# Antibody mutants against the galactitol utilization operon repressor

Target, the galactitol utilization operon repressor of Enterobacteriaceae (possibly one domain of it): MNSFERRNKIVDLINTQGSVLVMDLSNTFGISEVTIRADLRLLEEKGLVTRFHGGAAKPGSHLAEGDNQEVILEDRYQLASDPKKRIAQAGCGNG

Starting antibody Fv, numbered sequentially along each chain: VH: QVQLVQSGAEVRKPGASVTVSCKTSGYTFTSHAIVWVRQAPGQGLEWMGVISPRRGKTYFAQKFKGRVTLTRDTSTSTVFMELSSLRSDDTAIYYCARLENLLKKNFLTLAIAFWGQGTLVTVSS VL: DIVMTQSPLSLPVTPGEAASISCRSSQSLLYSAGNNDLDWYLQKPGQSPQLLIYLASNRYTGVPHRFSGSGSGTEFTLKISRVEAEDVGVYYCMQNYREETFGQGTKVEIK

Backbone model:
Amino acid sequence: MNSFERRNKIVDLINTQGSVLVMDLSNTFGISEVTIRADLRLLEEKGLVTRFHGGAAKPGSHLAEGDNQEVILEDRYQLASDPKKRIAQAGCGNG
Amino acid sequence: QVQLVQSGAEVRKPGASVTVSCKTSGYTFTSHAIVWVRQAPGQGLEWMGVISPRRGKTYFAQKFKGRVTLTRDTSTSTVFMELSSLRSDDTAIYYCARLENLLKKNFLTLAIAFWGQGTLVTVSS
Amino acid sequence: DIVMTQSPLSLPVTPGEAASISCRSSQSLLYSAGNNDLDWYLQKPGQSPQLLIYLASNRYTGVPHRFSGSGSGTEFTLKISRVEAEDVGVYYCMQNYREETFGQGTKVEIK
């Protein structure tokens, strides 16, 4: 999958799920977190995503939704929010 | 006018439990997480934990895991903090507060902007 | 846990003079995006804390411009360009990089 196709899929995932984690994208695409962060930076420059530490979310009205806060909190406490897209042990935190 | 109104002062003996309520108003309850911070007399602020708004997920400081329970009632827009196995060093003012979405360009973070009035919990024999 | 260390712990000031409070973290708070997730709070006597600065240098809504934050990585500074009587209280830094932790506080008082 080339970088253009990968970035389009990242935008599709964010539009469908509201937000994504760098770790989940790295596992999904089988590439480094550094490459994923570079993709998210480029998408942010185009206004297609809003970044946070460890991930990205939809821009605009979704910033008031509690789901974005939950994703950021999962990253701060180093917990996975979607166990089917990552190493299962990381997804079994306090939640 | 966002408001967080906490229940009144409590006195407990060591080994008991206490519950502090935090009733929110002036916004959609599920849009923001509620955090809990305490302050012992003459001491600094100490983060305890947070309950996420819509799904009720909880995140705790390691020090308080196993003793703190956070719950919410969406029908009354109220969050509850229960602290169990109380000790005299749990004497403190307990604050609830709302996590705000703060944006710098396209970078999103969370910080605390709206605080409750505080609830004094005194633990003495 | 990320340990936050403030200095000084007590800061007597003369109104109209500048004040500077430092905060050091045991780990870098710098994201790869170039932001530092560090807040500053003020707790005035008898009040709940209030947010002053987020992301190390951004003033929260309604905060006077005499307050400014700076720093990156592990070292951060809050400055008050001209202290007013209403600025007395205890100032806390707090990191949001991982499980949240506060500094010990710096008590600012009029001498």
């Amino acid at each position: 999958m080339n970088s253009f196709e990968r970035r389009n899929k990242i935008v599709d995932l964010i539009n469908t799920q509201g937000s994504v984690l760098v770790m989940d994208l790295s596992n999904t695409f089988g590439i480094s977190e550094v490459t994923i962060r570079a993709d998210l930076r480029l998408l942010e420059e185009k206004g297609l995503v809003t970044r946070f530490h460890g991930g990205a979310a939809k821009p605009g009205s979704h910033l008031a939704e509690g789901d974005n806060q939950e994703v950021i909190l999962e990253d701060r406490y180093q917990l996975a929010s979607d166990p089917k897209k990552r190493i299962a042990q990381a997804g079994c935190g306090n939640g | 006018q966002v408001q967080l109104v906490q229940s009144g002062a409590e006195v407990r003996k060591p080994g008991a439990s206490v519950t502090v309520s935090c009733k929110t108003s002036g916004y959609t309850f599920t849009s923001h997480a509620i955090v809990w911070v305490r302050q012992a007399p003459g001491q600094g602020l100490e983060w305890m934990g947070v309950i996420s708004p819509r799904r009720g997920k909880t995140y705790f400081a390691q020090k308080f895991k196993g003793r703190v329970t956070l719950t919410r009632d969406t029908s009354t827009s109220t969050v509850f903090m229960e602290l169990s196995s109380l000790r005299s060093d749990d004497t403190a003012i307990y604050y609830c507060a709302r996590l705000e979405n703060l944006l710098k360009k396209n970078f999103l973070t969370l910080a605390i902007a709206f605080w409750g009035q505080g609830t004094l919990v005194t633990v003495s024999s | 846990d990320i340990v936050m260390t403030q200095s000084p712990l007590s800061l007597p000031v003369t109104p109209g003079e500048a004040a500077s409070i430092s905060c050091r973290s045991s780990q870098s708070l710098l994201y790869s995006a170039g932001n530092n997730d560090l807040d500053w709070y003020l707790q005035k006597p008898g009040q709940s804390p209030q947010l002053l600065i987020y992301l190390a240098s951004n003033r929260y809504t309604g905060v006077p411009h005499r307050f400014s934050g700076s720093g990156s990585g592990t070292e951060f500074t809050l400055k008050i360009s001209r202290v007013e009587a209403e600025d007395v209280g205890v100032y806390y830094c707090m990191q949001n990089y991982r499980e949240e932790t506060f500094g010990q506080g710096t008590k600012v008082e009029i001498k």

All structures and binding outcomes here were computed, and none was measured.

## The heavy-chain loops and the light-chain rim

The first mutant carried heavy S31D, heavy R55K and light E100P. Heavy S31 grazed the target's A64–G66 stretch and Q69, and heavy R55 its D67 and E70, while light E100 salt-bridged target R76 and hydrogen-bonded Y77. The mutant came out about level with the start in the prediction and was not kept. Heavy K55 gained a backbone hydrogen bond to target E70, whereas light P100 merely rested against Y77, so gains and losses may have cancelled.

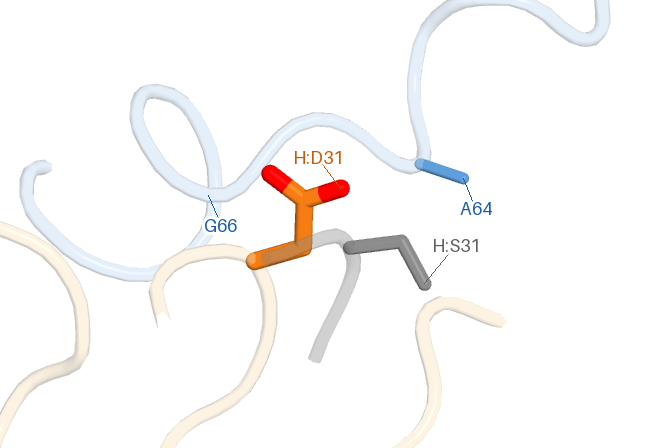
Heavy S31D near target A64 and G66, with the old side chain gray, the new one orange and target residues blue. These views use one predicted model apiece and draw its polar contacts as dashes; some don't hold up in repeat predictions, and the text doesn't count them.

Heavy S31D was next combined with heavy K57N, heavy N106G and light Y31F. Heavy K57 had paired with target E74, heavy N106 with the R51 backbone, and light Y31 had leaned on H53. This mutant fell far behind in the prediction, with no reliable pose. Removing a charge pair and loosening CDR-H3 with glycine could both have contributed.

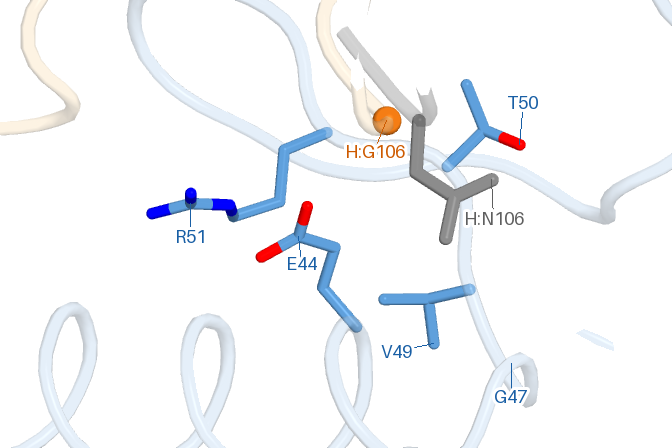
Heavy N106G laid onto the starting pose, with target E44, V49, T50 and R51.

Heavy R55K returned with light A33E and light E99L. Light A33 had brushed target R41 and R51, and light E99 lay against Y77. The prediction put this mutant roughly even with the start, which remained the running best. Heavy K55 salt-bridged target E74 and light L99 still met Y77, but light E33 sat near target E45, where repulsion may have offset any gain.

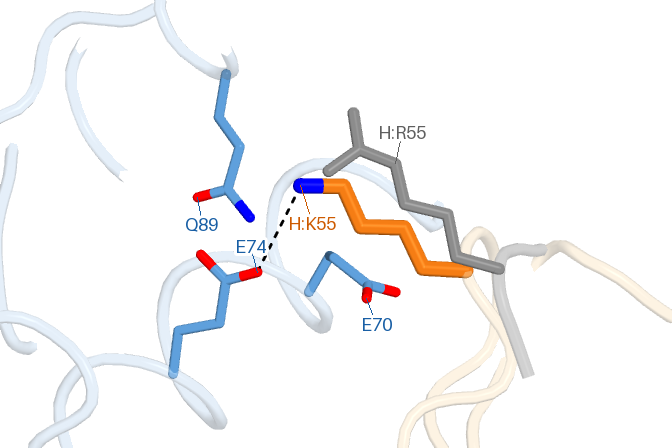
Heavy R55K by target E70 and E74, with the old binder laid onto the new pose.

Another mutant joined heavy S31D and light E100P to light N35D and light N96Q. Light N35 had no steady contact, and light N96 bonded to target R76 through its backbone. It came out far ahead in the prediction, and all four substitutions entered the running best. In a shifted pose, light D35 salt-bridged target R41 and R51, light Q96 hydrogen-bonded R76, heavy D31 paired backbones with G66, and heavy P53 settled against Q69 and E70. Heavy S31D and light E100P had brought no gain in the first mutant, so the acid between target arginines is a plausible cause, though it was not isolated.

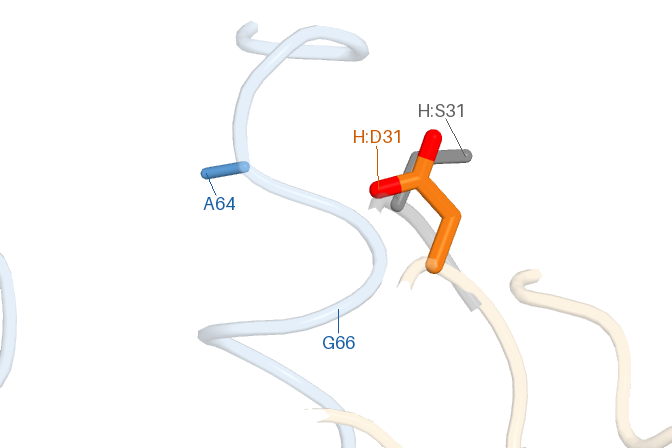
Heavy S31D beside target A64 and G66.

## CDR-H3 and CDR-L1 along the target's R51 strand

Heavy D31N, heavy L108Y and light D35E altered the residues contacting target G66, the R51 backbone and N68, and the R41 and R51 side chains, respectively. The mutant came out far behind in the prediction and had no dependable pose. Tyrosine may have crowded the strand, or the longer glutamate may have fitted the arginines poorly.

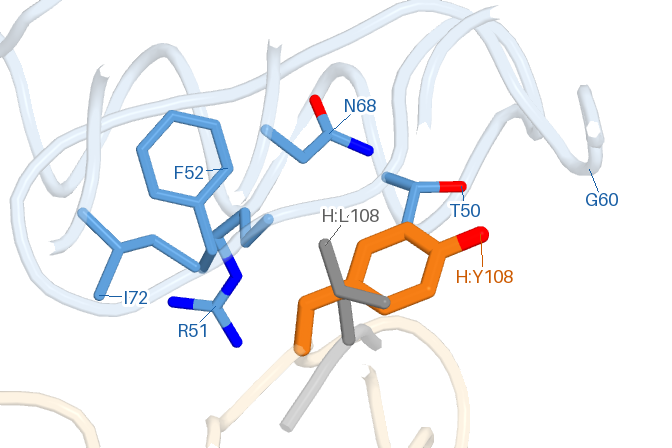
Heavy L108Y among target T50, R51, F52, N68 and I72.

Heavy P53T, heavy E100L, heavy F107Q and light Y31L followed. Heavy P53 had lain against target G66, Q69 and E70, heavy E100 grazed Q69, and heavy F107 covered R51 and F52. Light Y31 lay against target R37, H53 and G54, and hydrogen-bonded the G54 backbone. In the prediction this set finished far behind, without a convincing placement. Losing aromatic rings from the strand was a likely cost.

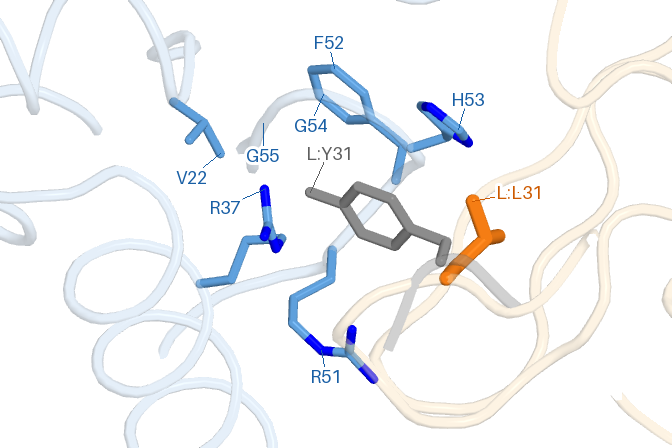
Light Y31L laid onto the running best's pose, near target R37, H53 and G54.

Heavy D31H, light Y31F and light D35Y changed the partners of target G66, G54 and the R41/R51 pair. The result lay far behind in the prediction, and no pose could be trusted. Phenylalanine lacks tyrosine's hydrogen-bonding hydroxyl, and tyrosine lacks aspartate's charge, so CDR-L1 probably lost polar anchors.

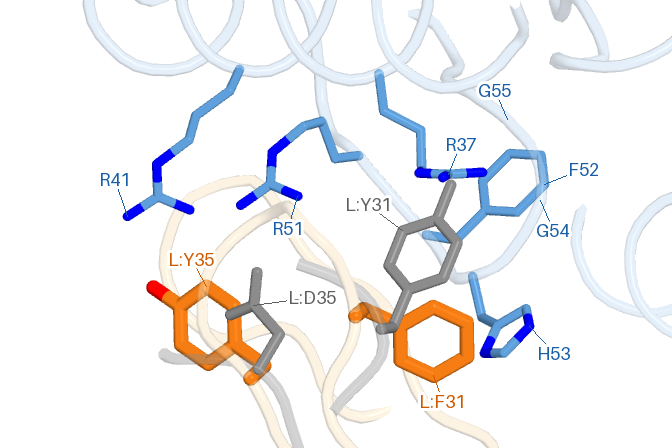
Light Y31F and D35Y laid onto the running best's pose, facing target R37, R41, R51 and G54.

Heavy Y59R came with light Y31W, S32L and D37E. Heavy Y59 had rested on target L73 and Y77, while light Y31, S32 and D37 hydrogen-bonded G54, R51 and H53, respectively. The prediction left this mutant far behind. Heavy R59 reached the target's Y77 backbone and L79 but left L73. Light W31 and L32 touched target R37, and light E37 switched to R76. These contacts apparently did not make up for the hydrogen bonds lost along the strand.

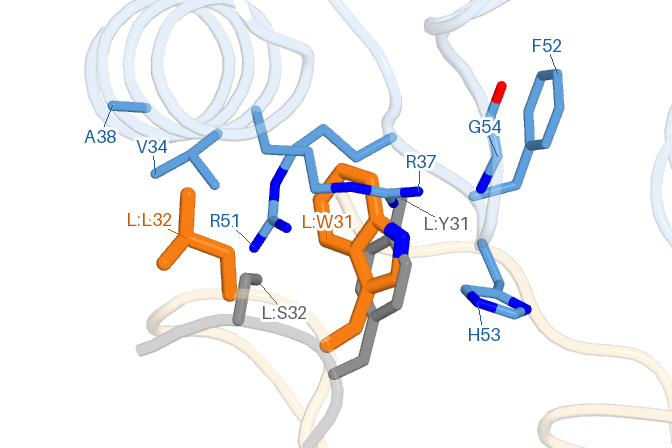
Light Y31W and S32L near target R37, R51, H53 and G54.

## The target's E65–Y77 helical face and the adjoining strand

Heavy R54E, R55I, Y59D and L103G were made together. Heavy R54 and R55 had salt-bridged target D67 and E74, heavy Y59 covered L73 and Y77, and heavy L103 just reached T50. The mutant ended far behind in the prediction, with its position unresolved. Adding acids opposite an already acidic surface probably caused repulsion.

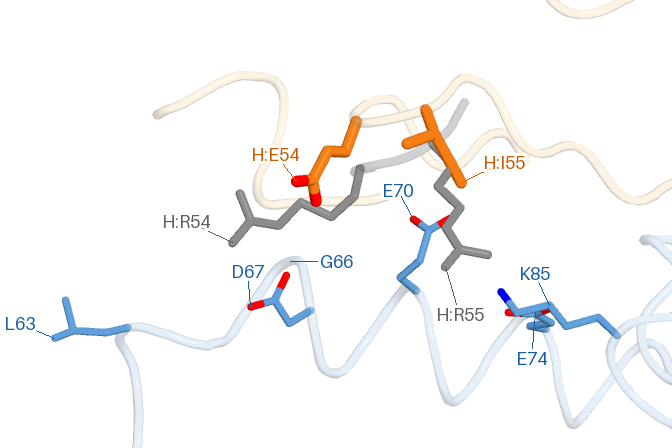
Heavy R54E and R55I laid onto the running best's pose, opposite target D67, E70 and E74.

Heavy N106Y and L108A were paired with light Y97W and P100F. Both heavy residues had bonded to the backbone of target R51, while light Y97 touched H53 and light P100 touched Y77. This combination came out far behind in the prediction. The pose moved, and the backbone pairing disappeared, although heavy Y106 still touched target R51. The other new residues made only glancing contacts, and light D35 lost its bridge to target R51. Detachment from the strand was the likeliest reason.

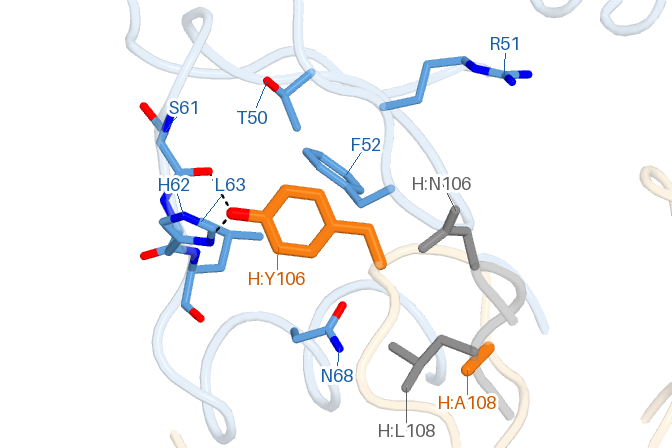
Heavy N106Y and L108A by target T50, R51 and F52, with the old binder laid onto the new pose.

Heavy P53N, heavy N106L and light Q96D replaced residues that met target G66, Q69 and E70, then E44 and R51, and R76, respectively. Far behind in the prediction, this mutant yielded no credible pose. An aspartate near target R76 evidently did not rescue it, and the loss of proline's rigidity or a reshaped CDR-H3 may have mattered.

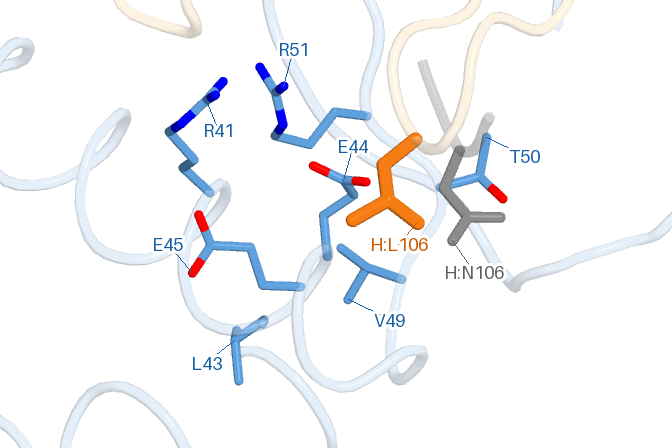
Heavy N106L laid onto the running best's pose, near target E44, T50 and R51.

Heavy P53V, Y59F and L99S all faced the target's helical surface. Heavy P53 lay over G66, Q69 and E70 there, heavy Y59 over L73 and Y77, and heavy L99 touched L73 and bonded to Q69 through its backbone. The prediction placed the mutant far behind and gave no firm pose. Serine would leave target L73 less covered, though the mild tyrosine-to-phenylalanine change could not be judged separately.

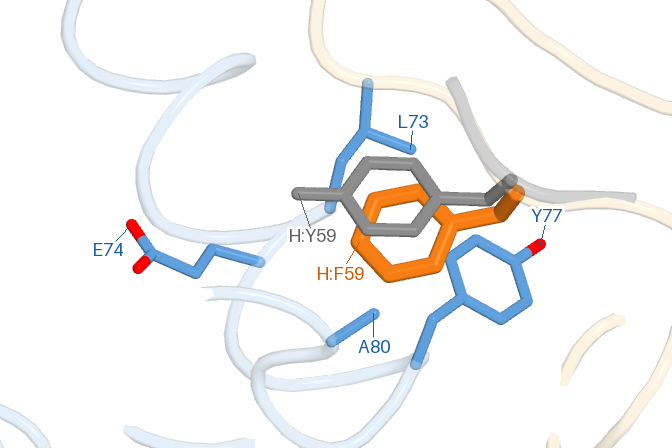
Heavy Y59F laid onto the running best's pose, beside target L73, E74 and Y77.

Heavy H32Y and Y59V accompanied light Y31I and P100W. Heavy H32 had skimmed target Q69, heavy Y59 and light P100 flanked Y77, and light Y31 held R37, H53 and G54. This mutant came out far behind in the prediction, lacking a reliable pose. It removed tyrosines from both the helix and strand contacts, and the added bulk may also have clashed.

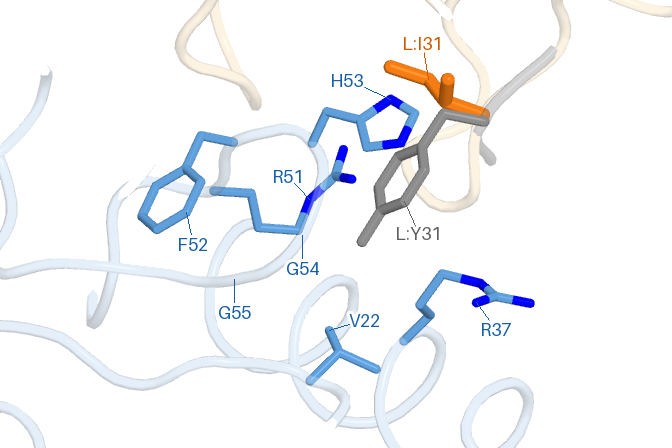
Light Y31I laid onto the running best's pose, by target R37, H53 and G54.

## CDR-H2, the CDR-H3 tip and their neighbors

Heavy T30R, R55A and L108I came next. Heavy T30 had grazed target G66, heavy R55 contacted E70 and E74, and heavy L108 met N68 and the R51 backbone. The mutant was plainly behind in the prediction. Heavy R30 added no real contact, and heavy A55 kept only its backbone bond to target E70. Heavy I108 stayed paired with target R51 but packed against T50 instead of N68, and light Y97 left H53. Less snug packing may explain the decline.

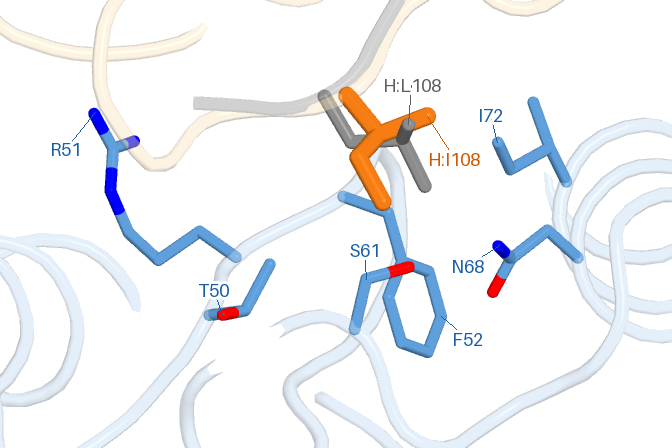
Heavy L108I among target T50, R51, F52 and N68.

Heavy R54H, Y59V, E100Y and L108D changed the partners of target D67, of L73 and Y77, of Q69 (a faint contact), and of R51 and N68. They landed far behind in the prediction, with no trustworthy pose. Histidine is a poor substitute for arginine in a salt bridge, and aspartate probably did not suit a site that had packed a leucine.

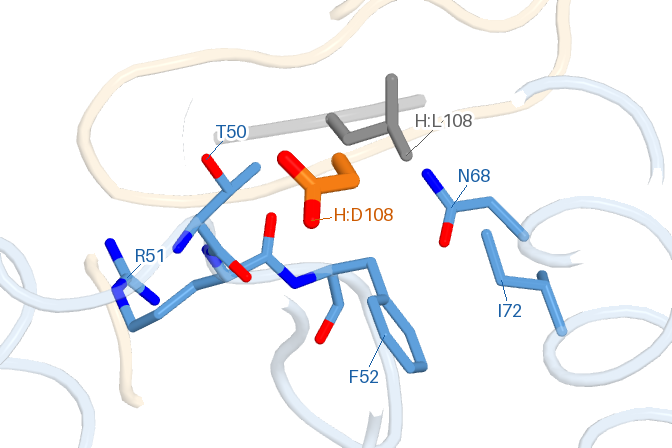
Heavy L108D laid onto the running best's pose, near target R51, F52, N68 and I72.

Heavy R55K, heavy K105G and light A33E were then combined. Heavy R55 had contacted target E70 and E74, heavy K105 had no steady partner, and the light A33 backbone bonded to target R41. The mutant came out plainly ahead in the prediction and became the running best, keeping all three substitutions. Heavy K55 held target E70 but lost the E74 bridge, and neither heavy G105 nor light E33 made steady contact. The contacts therefore did not explain the gain. Glycine may have eased the CDR-H3 turn, but it was never tried alone.

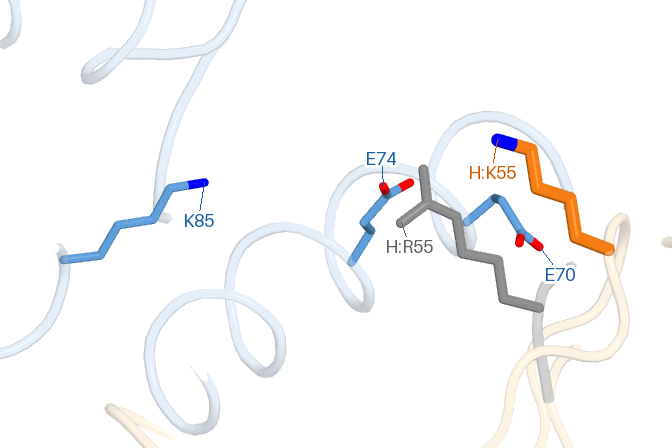
Heavy R55K beside target E70 and E74.

Heavy A33Y and Y59A were made with light D35Y and Y97V. Heavy A33 had bonded to target Q69 through its backbone, heavy Y59 covered L73 and Y77, light D35 bridged to R51, and light Y97 touched H53. The mutant dropped far behind in the prediction. Heavy Y33 spread over target Q69, E70 and L73, while heavy P53 lost its contacts, suggesting that the ring had displaced it. Heavy A59 retained only target Y77, light V97 kept H53, and light Y35 traded the salt bridge for a hydrogen bond to E44.

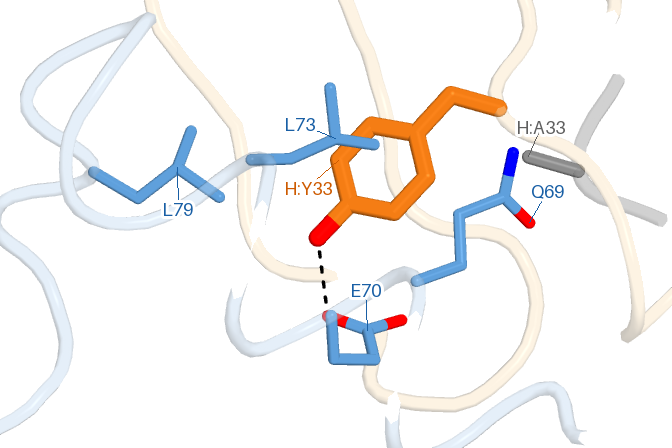
Heavy A33Y against target Q69, E70 and L73.

## What the target asks of a binder

The best design carried heavy S31D, R55K and K105G with light A33E, N35D, N96Q and E100P. It came out far ahead of the start in the prediction, with a confidently modelled interface.

Its sequence: VH: QVQLVQSGAEVRKPGASVTVSCKTSGYTFTDHAIVWVRQAPGQGLEWMGVISPRKGKTYFAQKFKGRVTLTRDTSTSTVFMELSSLRSDDTAIYYCARLENLLKGNFLTLAIAFWGQGTLVTVSS VL: DIVMTQSPLSLPVTPGEAASISCRSSQSLLYSEGDNDLDWYLQKPGQSPQLLIYLASNRYTGVPHRFSGSGSGTEFTLKISRVEAEDVGVYYCMQQYREPTFGQGTKVEIK

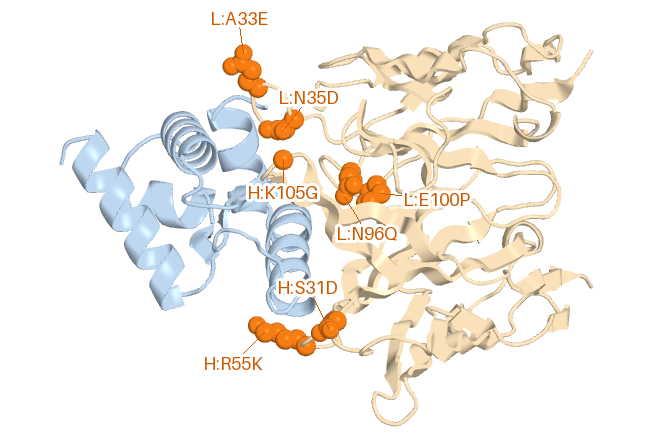
The whole final complex, with the target pale blue, the binder pale orange and side chains that differ from the start as orange spheres.

Because substitutions always came in groups, single-position preferences remain inferences. On the target's R51 strand, the predictions favor backbone pairing by heavy N106 and L108, with an aromatic ring at heavy 107 over R51–H53. Beside these they favor tyrosine at light 31 for target R37, H53 and G54, small hydrogen-bonding residues at light 32 and 37, and aspartate at light 35 for target R51.

On the helical face, they favor basic residues at heavy 54 and 57 opposite target D67 and E74, and proline at heavy 53 with a small neighbor at heavy 33. Target L73 and Y77 are best covered by heavy Y59, L99 and L110 and light P100, with light Q96 hydrogen-bonding target R76.

The predictions disfavor acids in CDR-H2, bulk at heavy 33, and disruption of the CDR-H3 backbone pairing. Every mutant that replaced light Y31, light D35, or heavy P53, Y59, N106 or L108 came out behind, even when the replacement was chemically similar.